Biochemist: The target is a DUF1573 domain-containing protein from Bacillota: MKDLLVDEFQHAVADCLIRHRSVLDVLSKFQEANARVHRAVAKAVTSCGCIRIHAQRPQIPAHSTLRDLKALMDDHIEGELCESCREVLEEELGTQLFYLVALCNLFDINTFDLFIKENRKLSTLGMYHIS

The starting design is a 94-residue minibinder: GVKNLYFEPTYDDDVSTFLVQFTTEDGDDVTIIIFYFPEDKDENGEPVYYVFFKRVGPNAYEKAFYALNAEQLKDFLKEEMGDDYSKVFDVVMQ

In silico complex, binder last:
């Protein structure tokens, strides 16, 4: 991933937010963006019906390898987002990303460095633990 | 009733969020998150509550999203929380 794009986005977010904006307002907007993502998924299930969610307890054999566990893990989603629901979810995720970066700007956290640090944790731990 | 009830309402400009966590008497862990968007109405002009529900333990494995009106939300909370439902429902309805 090119670090220049991430840095440019972080500067653009800073330019869009007036420096007088309270950290409390940014935190509130970040939380609202999260709720909007939940709503977008819920509407895809409950209003549109393009996806359904069917939770099922995993049945994990005693001799399972990590590869076997990955094949057994279920995201519980049936179907695919229709174009309309996909557009809504993408928009809400973009808004959440905007306010995540806005929060980084308020605390002088470089967004690219954050990606690198998180990616290092993934590389060190290998794949996520199944728990 | 329920055990170890944790309830946290959060009020933002465009959404109110109600986090509910507890353990059932028979040992299942429950998480309920209720999202209320004041500008969203159903086809009858009534409020809509978007509910994330998870109940996992020795007796249950349930995960779902619901869109509920106020009466359905009340019935849902009664089913999951018994007599403790009003500790949450009354706050959501304020």
């Amino acid at each position: 991933m090119k670090d220049l794009l991430v840095d440019e986005f972080q500067h653009a977010v800073a330019d869009c937010l007036i420096r007088h904006r309270s950290v409390l307002d940014v935190l509130s907007k970040f939380q609202e963006a999260n709720a909007r993502v939940h709503r977008a998924v819920a509407k895809a299930v409950t209003s549109c019906g393009c996806i359904r969610i069917h939770a099922q307890r995993p049945q994990i054999p005693a001799h399972s390898t990590l590869r076997d566990l990955k094949a057994l893990m279920d995201d519980h989603i049936e179907g695919e987002l229709c174009e309309s629901c996909r557009e809504v979810l993408e928009e809400e995720l973009g808004t959440q990303l905007f306010y995540l970066v806005a929060l980084c700007n308020l605390f002088d956290i470089n967004t690219f460095d954050l990606f690198i640090k998180e990616n290092r944790k993934l590389s060190t731990l290998g794949m996520y633990h199944i728990s | 009733g329920v055990k170890n009830l944790y309830f946290e309402p959060t009020y933002d400009d465009d959404v109110s969020t109600f986090l509910v966590q507890f353990t059932t008497e028979d040992g299942d862990d429950v998480t309920i998150i209720i999202f209320y968007f004041p500008e969203d109405k159903d086809e009858n002009g009534e409020p809509v509550y978007y509910v994330f529900f998870k109940r996992v333990g020795p007796n249950a494995y349930e995960k779902a999203f619901y869109a509920l009106n106020a009466e359905q939300l009340k019935d849902f909370l009664k089913e999951e929380m018994g007599d403790d439902y009003s500790k949450v429902f009354d706050v959501v309805m304020q």

How does it sit?

Structural biologist: Its sheet and loops lie against a target helix, from Ser28 to Thr46, and the target loop around Arg57. Every structure and effect on binding here is computed, not measured. Each round mutates the reference, the best binder so far, and is compared with it.

Biochemist: What about tryptophan in place of Ala60, with glutamine in place of Tyr66?

Structural biologist: Ala60 makes a backbone hydrogen bond to target Arg57, and Tyr66 grazes target Thr46. The pair is expected to hurt. No reliable binding arrangement emerges, and this round cannot separate the two mutations.

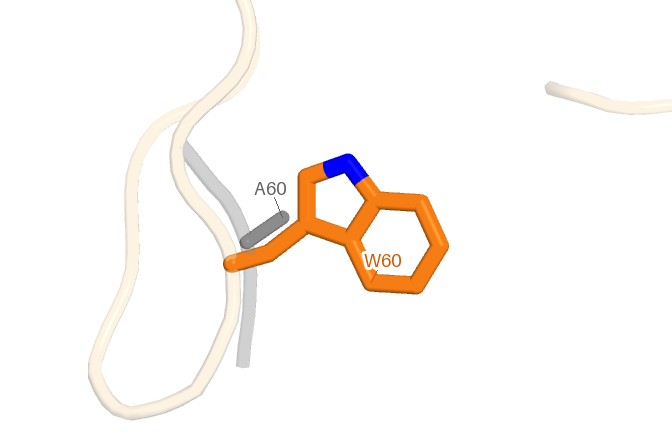
Tryptophan (orange) in place of Ala60 (gray), with no target residue, otherwise blue, near enough to draw. Only one of the repeated predictions is pictured each time, with dashes for its possible hydrogen bonds; only those that persist from model to model count as bonds in the text.

Biochemist: And glutamine in place of Tyr61?

Structural biologist: Tyr61 rests against target Ala55, Gln56, Arg57, Pro58 and His76. This should hurt badly. The binder's placement becomes uncertain, probably because glutamine cannot cover that loop as a broad ring does.

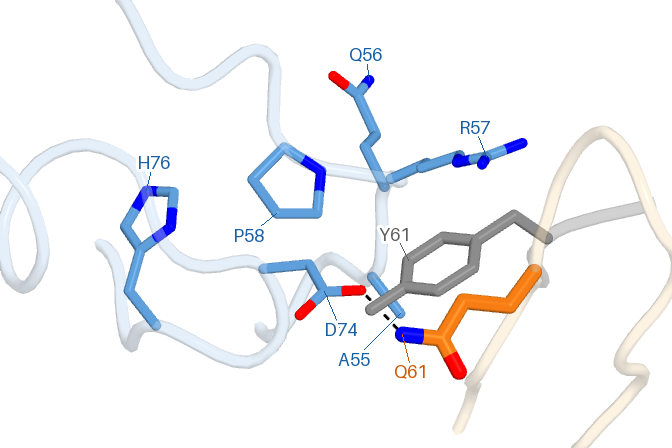
Glutamine in place of Tyr61, with target Ala55 through Pro58 and His76.

Biochemist: Glutamine in place of Tyr50?

Structural biologist: Tyr50 lies against target Arg39 and Lys43, and the swap is expected to hurt. The complex is unsettled; the long hydrocarbon stems of those residues may need an aromatic face to lean on.

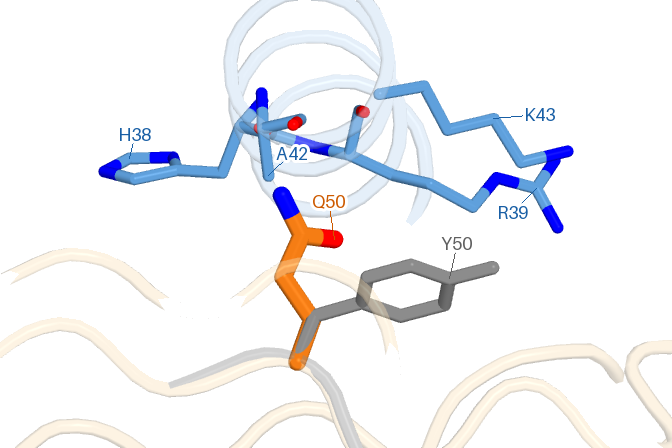
Glutamine in place of Tyr50, overlaid on the reference pose beside target Arg39, Ala42 and Lys43.

Biochemist: How about tyrosine in place of Gly57?

Structural biologist: Gly57 forms a backbone hydrogen bond with target Arg57. The prediction is that tyrosine hurts, leaving no dependable fit. Perhaps that bond needs glycine's small size or backbone freedom.

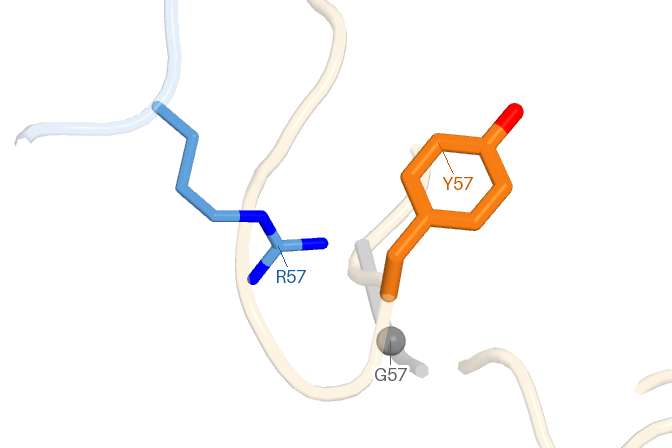
Tyrosine in place of Gly57, overlaid on the reference pose beside target Arg57.

Biochemist: Histidine in place of Ala67?

Structural biologist: Ala67 touches target Thr46. Histidine is expected to hurt. A ring may crowd this spot, though the modelled complex is too uncertain to show it.

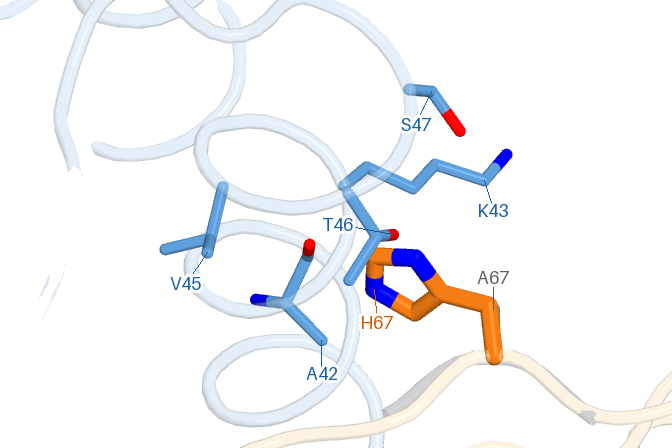
Histidine in place of Ala67, overlaid on the reference pose near target Val45 and Thr46.

Biochemist: What does asparagine in place of Asp40 do?

Structural biologist: Asp40 forms salt bridges with target Arg39 and Lys43. The mutation is expected to hurt greatly, and no clear docking remains. Since asparagine is similar in size but neutral, the lost charge is the likely cause.

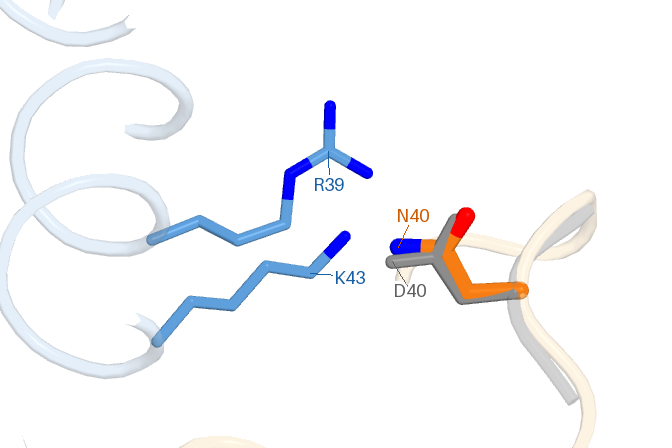
Asparagine in place of Asp40, overlaid on the reference pose beside target Arg39 and Lys43.

Biochemist: And leucine in place of Asp12?

Structural biologist: Asp12 hydrogen-bonds to target Ser28 and lies against target Glu32, another acid. Leucine is expected to help, and joins the reference. It nestles against target Ser28, Gln31 and Glu32, while binder Lys63 gains contact with target His76. Less repulsion and more packing plausibly outweigh the lost hydrogen bond.

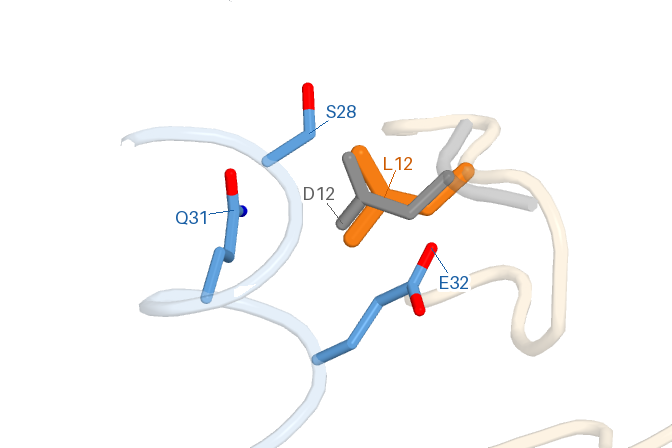
Leucine in place of Asp12, with target Ser28, Gln31 and Glu32.

Biochemist: Phenylalanine in place of Tyr66?

Structural biologist: Tyr66 only brushes target Thr46. Removing its hydroxyl is predicted to hurt and leaves the docking in doubt, which so faint a contact doesn't explain.

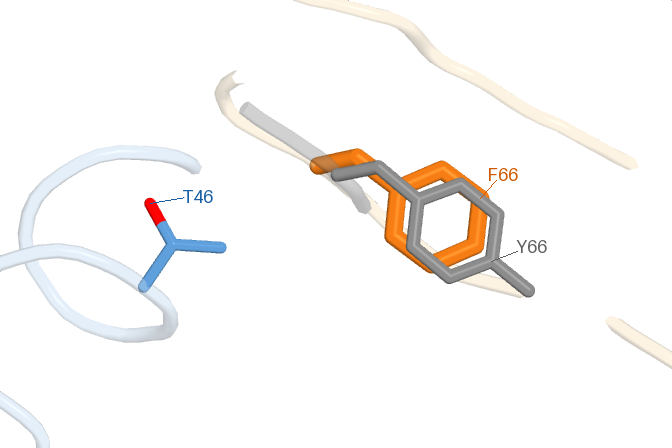
Phenylalanine in place of Tyr66, with target Thr46.

Biochemist: What about asparagine in place of Asp14, plus arginine in place of Ala67?

Structural biologist: Asp14 forms salt bridges with target Lys29 and Arg36, and a backbone hydrogen bond with the like-charged target Glu32. Ala67 meets target Thr46. Together the mutations are expected to hurt. Asn14 hydrogen-bonds to Glu32 without the salt bridges, and Arg67 still touches Thr46. Either lost charge pairing or added bulk could be responsible.

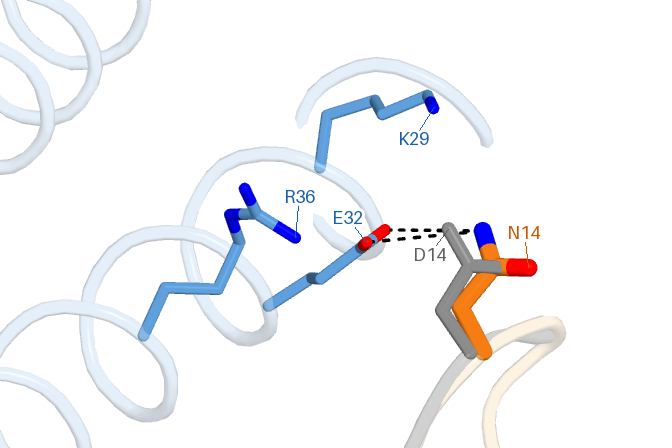
Asparagine in place of Asp14, with target Lys29, Glu32 and Arg36.

Biochemist: Proline in place of Lys63?

Structural biologist: Lys63 contacts target Ala55 and His76. Proline should hurt severely, and no trustworthy complex results. With its constrained ring and missing amide hydrogen, it probably disrupts this binder strand.

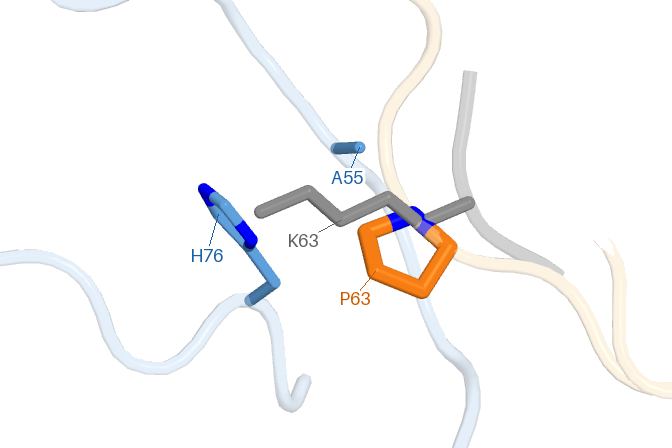
Proline in place of Lys63, overlaid on the reference pose beside target Ala55 and His76.

Biochemist: How does leucine in place of Phe65 fare?

Structural biologist: Phe65 currently sits on target Val41 and Ala42. Little change is expected, so phenylalanine stays. Leucine reaches the same residues, suggesting that this nonpolar patch doesn't require a ring.

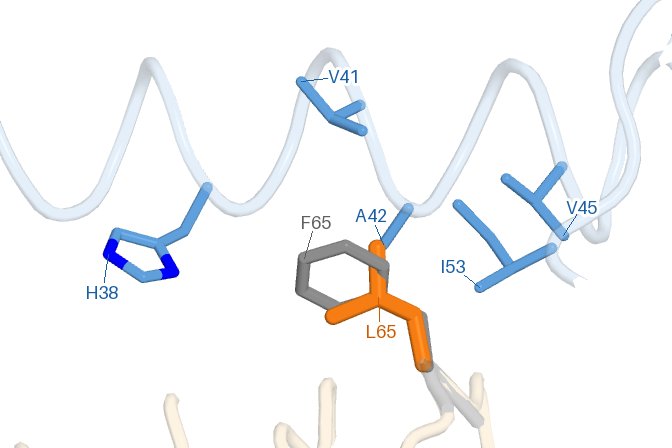
Leucine in place of Phe65, with target Val41, Ala42, Val45 and Ile53.

Biochemist: Leucine in place of Lys63?

Structural biologist: Lysine leans on target Ala55 and His76. This mutation is expected to help and is carried forward. Leucine keeps both contacts, so the site likely wants hydrocarbon and has little use for the charge.

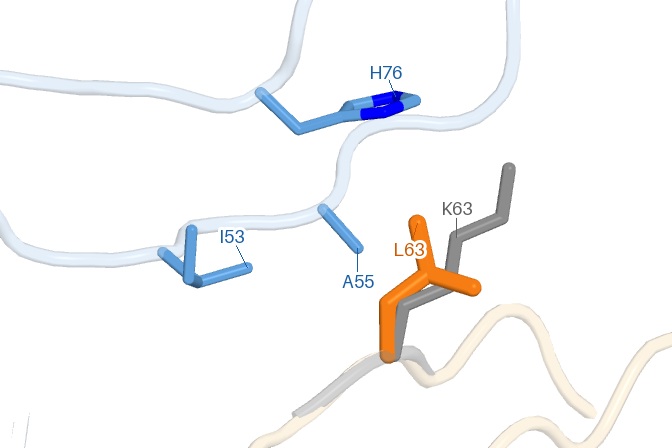
Leucine in place of Lys63, with target Ile53, Ala55 and His76.

Biochemist: And asparagine in place of Asp14, with isoleucine in place of Glu62?

Structural biologist: Asp14 still pairs with target Lys29 and Arg36 beside Glu32, while Glu62 skims target Ala55. The combination should help, and both enter the reference. Asn14 hydrogen-bonds to target Glu32, and Ile62 has no lasting target contact. Binder Leu63 shifts from target Ala55 to Ile53, and binder Phe65 picks up target Val45. Reduced repulsion or isoleucine's preference for strands may contribute, but neither mutation can be credited alone.

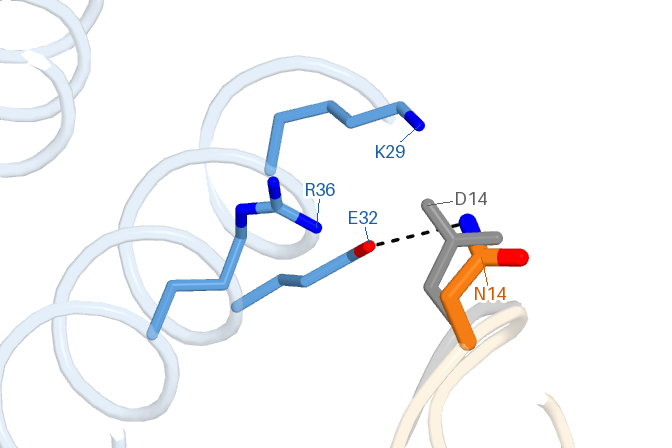
Asparagine in place of Asp14, with target Lys29, Glu32 and Arg36.

Biochemist: Isoleucine in place of Phe65?

Structural biologist: Phe65 now covers target Val41, Val45 and Ile53. Isoleucine is predicted to help, so the reference takes it. It contacts target Ala42, Val45 and Ile53, and binder Leu63 returns from Ile53 to Ala55. Branching near the backbone may suit this strand and patch, although the earlier leucine swap had a different reference.

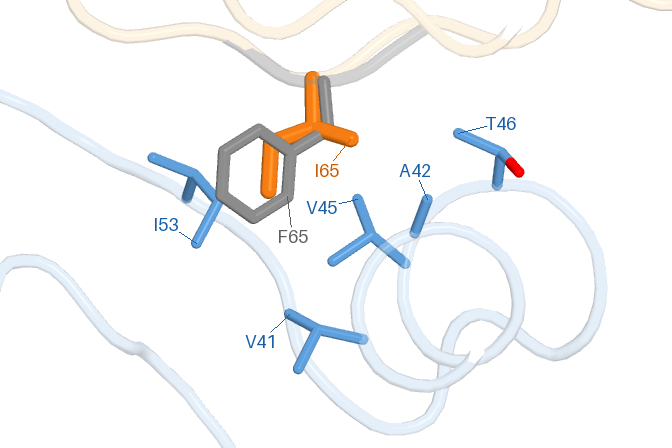
Isoleucine in place of Phe65, with target Val41, Ala42, Val45 and Ile53.

Biochemist: What about isoleucine in place of Ala64?

Structural biologist: Ala64 scarcely reaches target Ile53. Predicted binding is about the same, and the reference stands. Isoleucine finds no consistent partner, perhaps because it points away from the target.

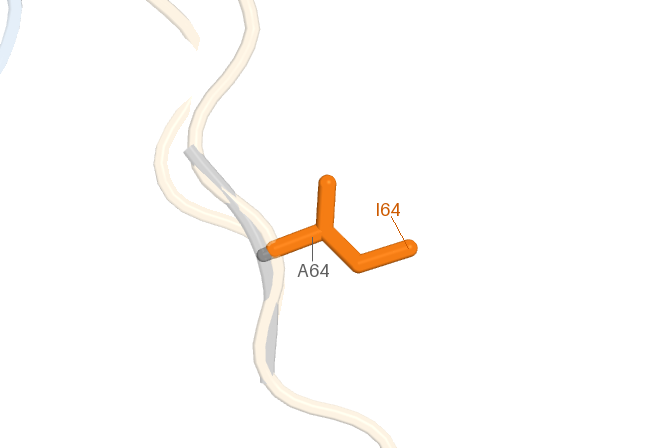
Isoleucine in place of Ala64, with no target residue near enough to draw.

Biochemist: Phenylalanine in place of Tyr61?

Structural biologist: Tyr61 spans target Ala55 through Pro58. This is expected neither to help nor to hurt, so tyrosine remains. Phenylalanine keeps those contacts and adds target His76, implying that the ring matters more than the hydroxyl.

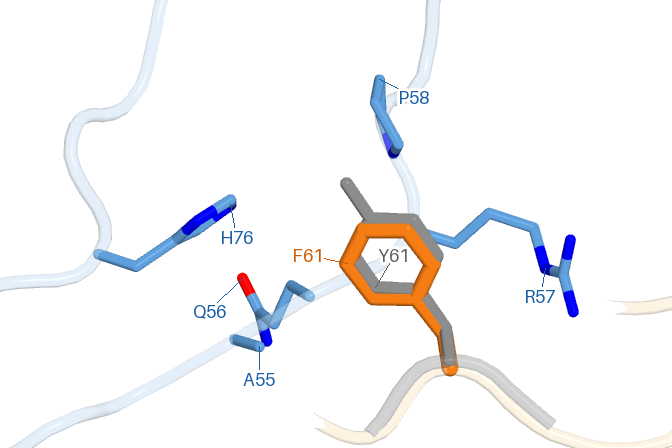
Phenylalanine in place of Tyr61, with target Ala55 through Pro58 and His76.

Biochemist: Histidine in place of Tyr61, together with alanine in place of Leu63?

Structural biologist: Tyr61 covers that same loop, and Leu63 touches target Ala55 and His76. Expect the pair to hurt. His61 holds no steady contact, Ala63 just grazes target Ile53 and His54, and binder Ala60 loses its backbone bond to target Arg57. Smaller side chains probably loosen the hold on the loop, though their separate shares are unknown.

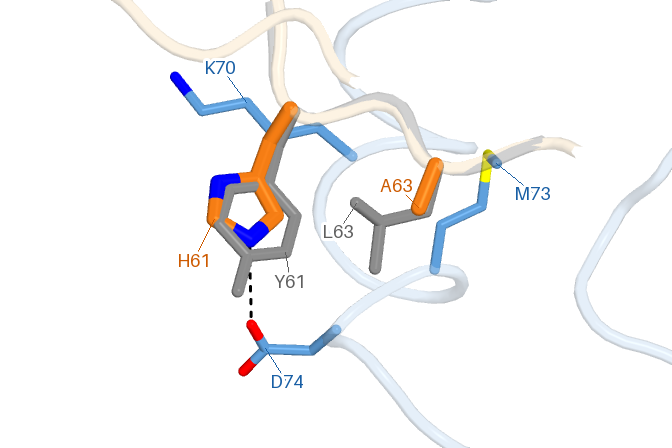
Histidine in place of Tyr61 and alanine in place of Leu63, with the reference overlaid on the new pose near target Lys70, Met73 and Asp74.

Biochemist: And glutamine in place of Tyr66 by itself?

Structural biologist: Tyr66 lightly touches target Thr46. No real difference is expected, and the reference is unchanged. Glutamine makes the same glancing contact. That casts suspicion on the tryptophan in the first round, although the surrounding design has since changed.

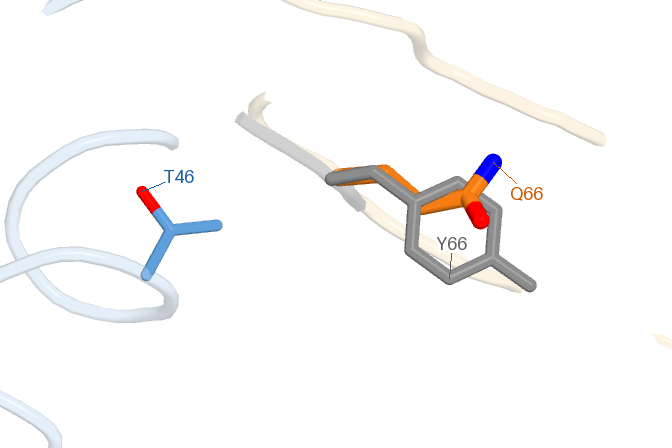
Glutamine in place of Tyr66, with target Thr46.

Biochemist: Which design comes out best?

Structural biologist: The one carrying Leu12, Asn14, Ile62, Leu63 and Ile65. It has a confidently modelled interface and is predicted to bind far better than the start: GVKNLYFEPTYLDNVSTFLVQFTTEDGDDVTIIIFYFPEDKDENGEPVYYVFFKRVGPNAYILAIYALNAEQLKDFLKEEMGDDYSKVFDVVMQ

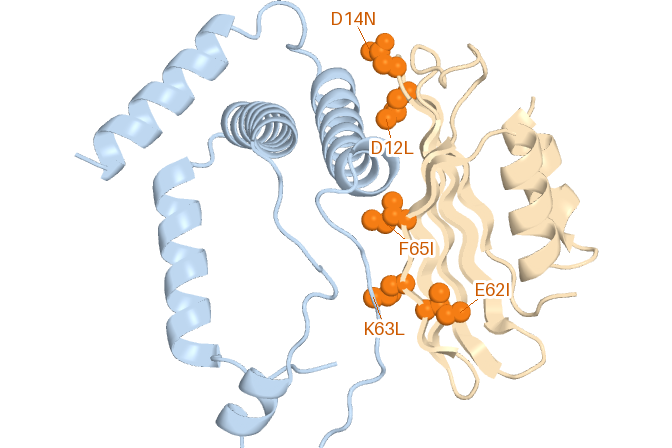
The whole final complex, with the target pale blue, the binder pale orange and side chains that differ from the start as orange spheres.

Biochemist: So what does this target want from a binder?

Structural biologist: Along the target helix, the predictions favor an acid at binder position 40 and an aromatic ring at 50, both facing target Arg39 and Lys43. Near target Glu32, they prefer leucine to an acid at 12; asparagine at 14 is supported only alongside isoleucine at 62. Binder Val15, Phe35, Phe37 and Phe52 also line the helix, though no round varies them.

Toward the target loop and neighboring nonpolar patch, they favor tyrosine or phenylalanine at binder position 61, leucine at 63 and isoleucine at 65. Small residues look safest at 57 and 60, which make backbone bonds to target Arg57, and at 67, beside target Thr46. The things to avoid are neutralizing Asp40, trading the rings at 50 or 61 for glutamine, and putting proline into the strand at 63.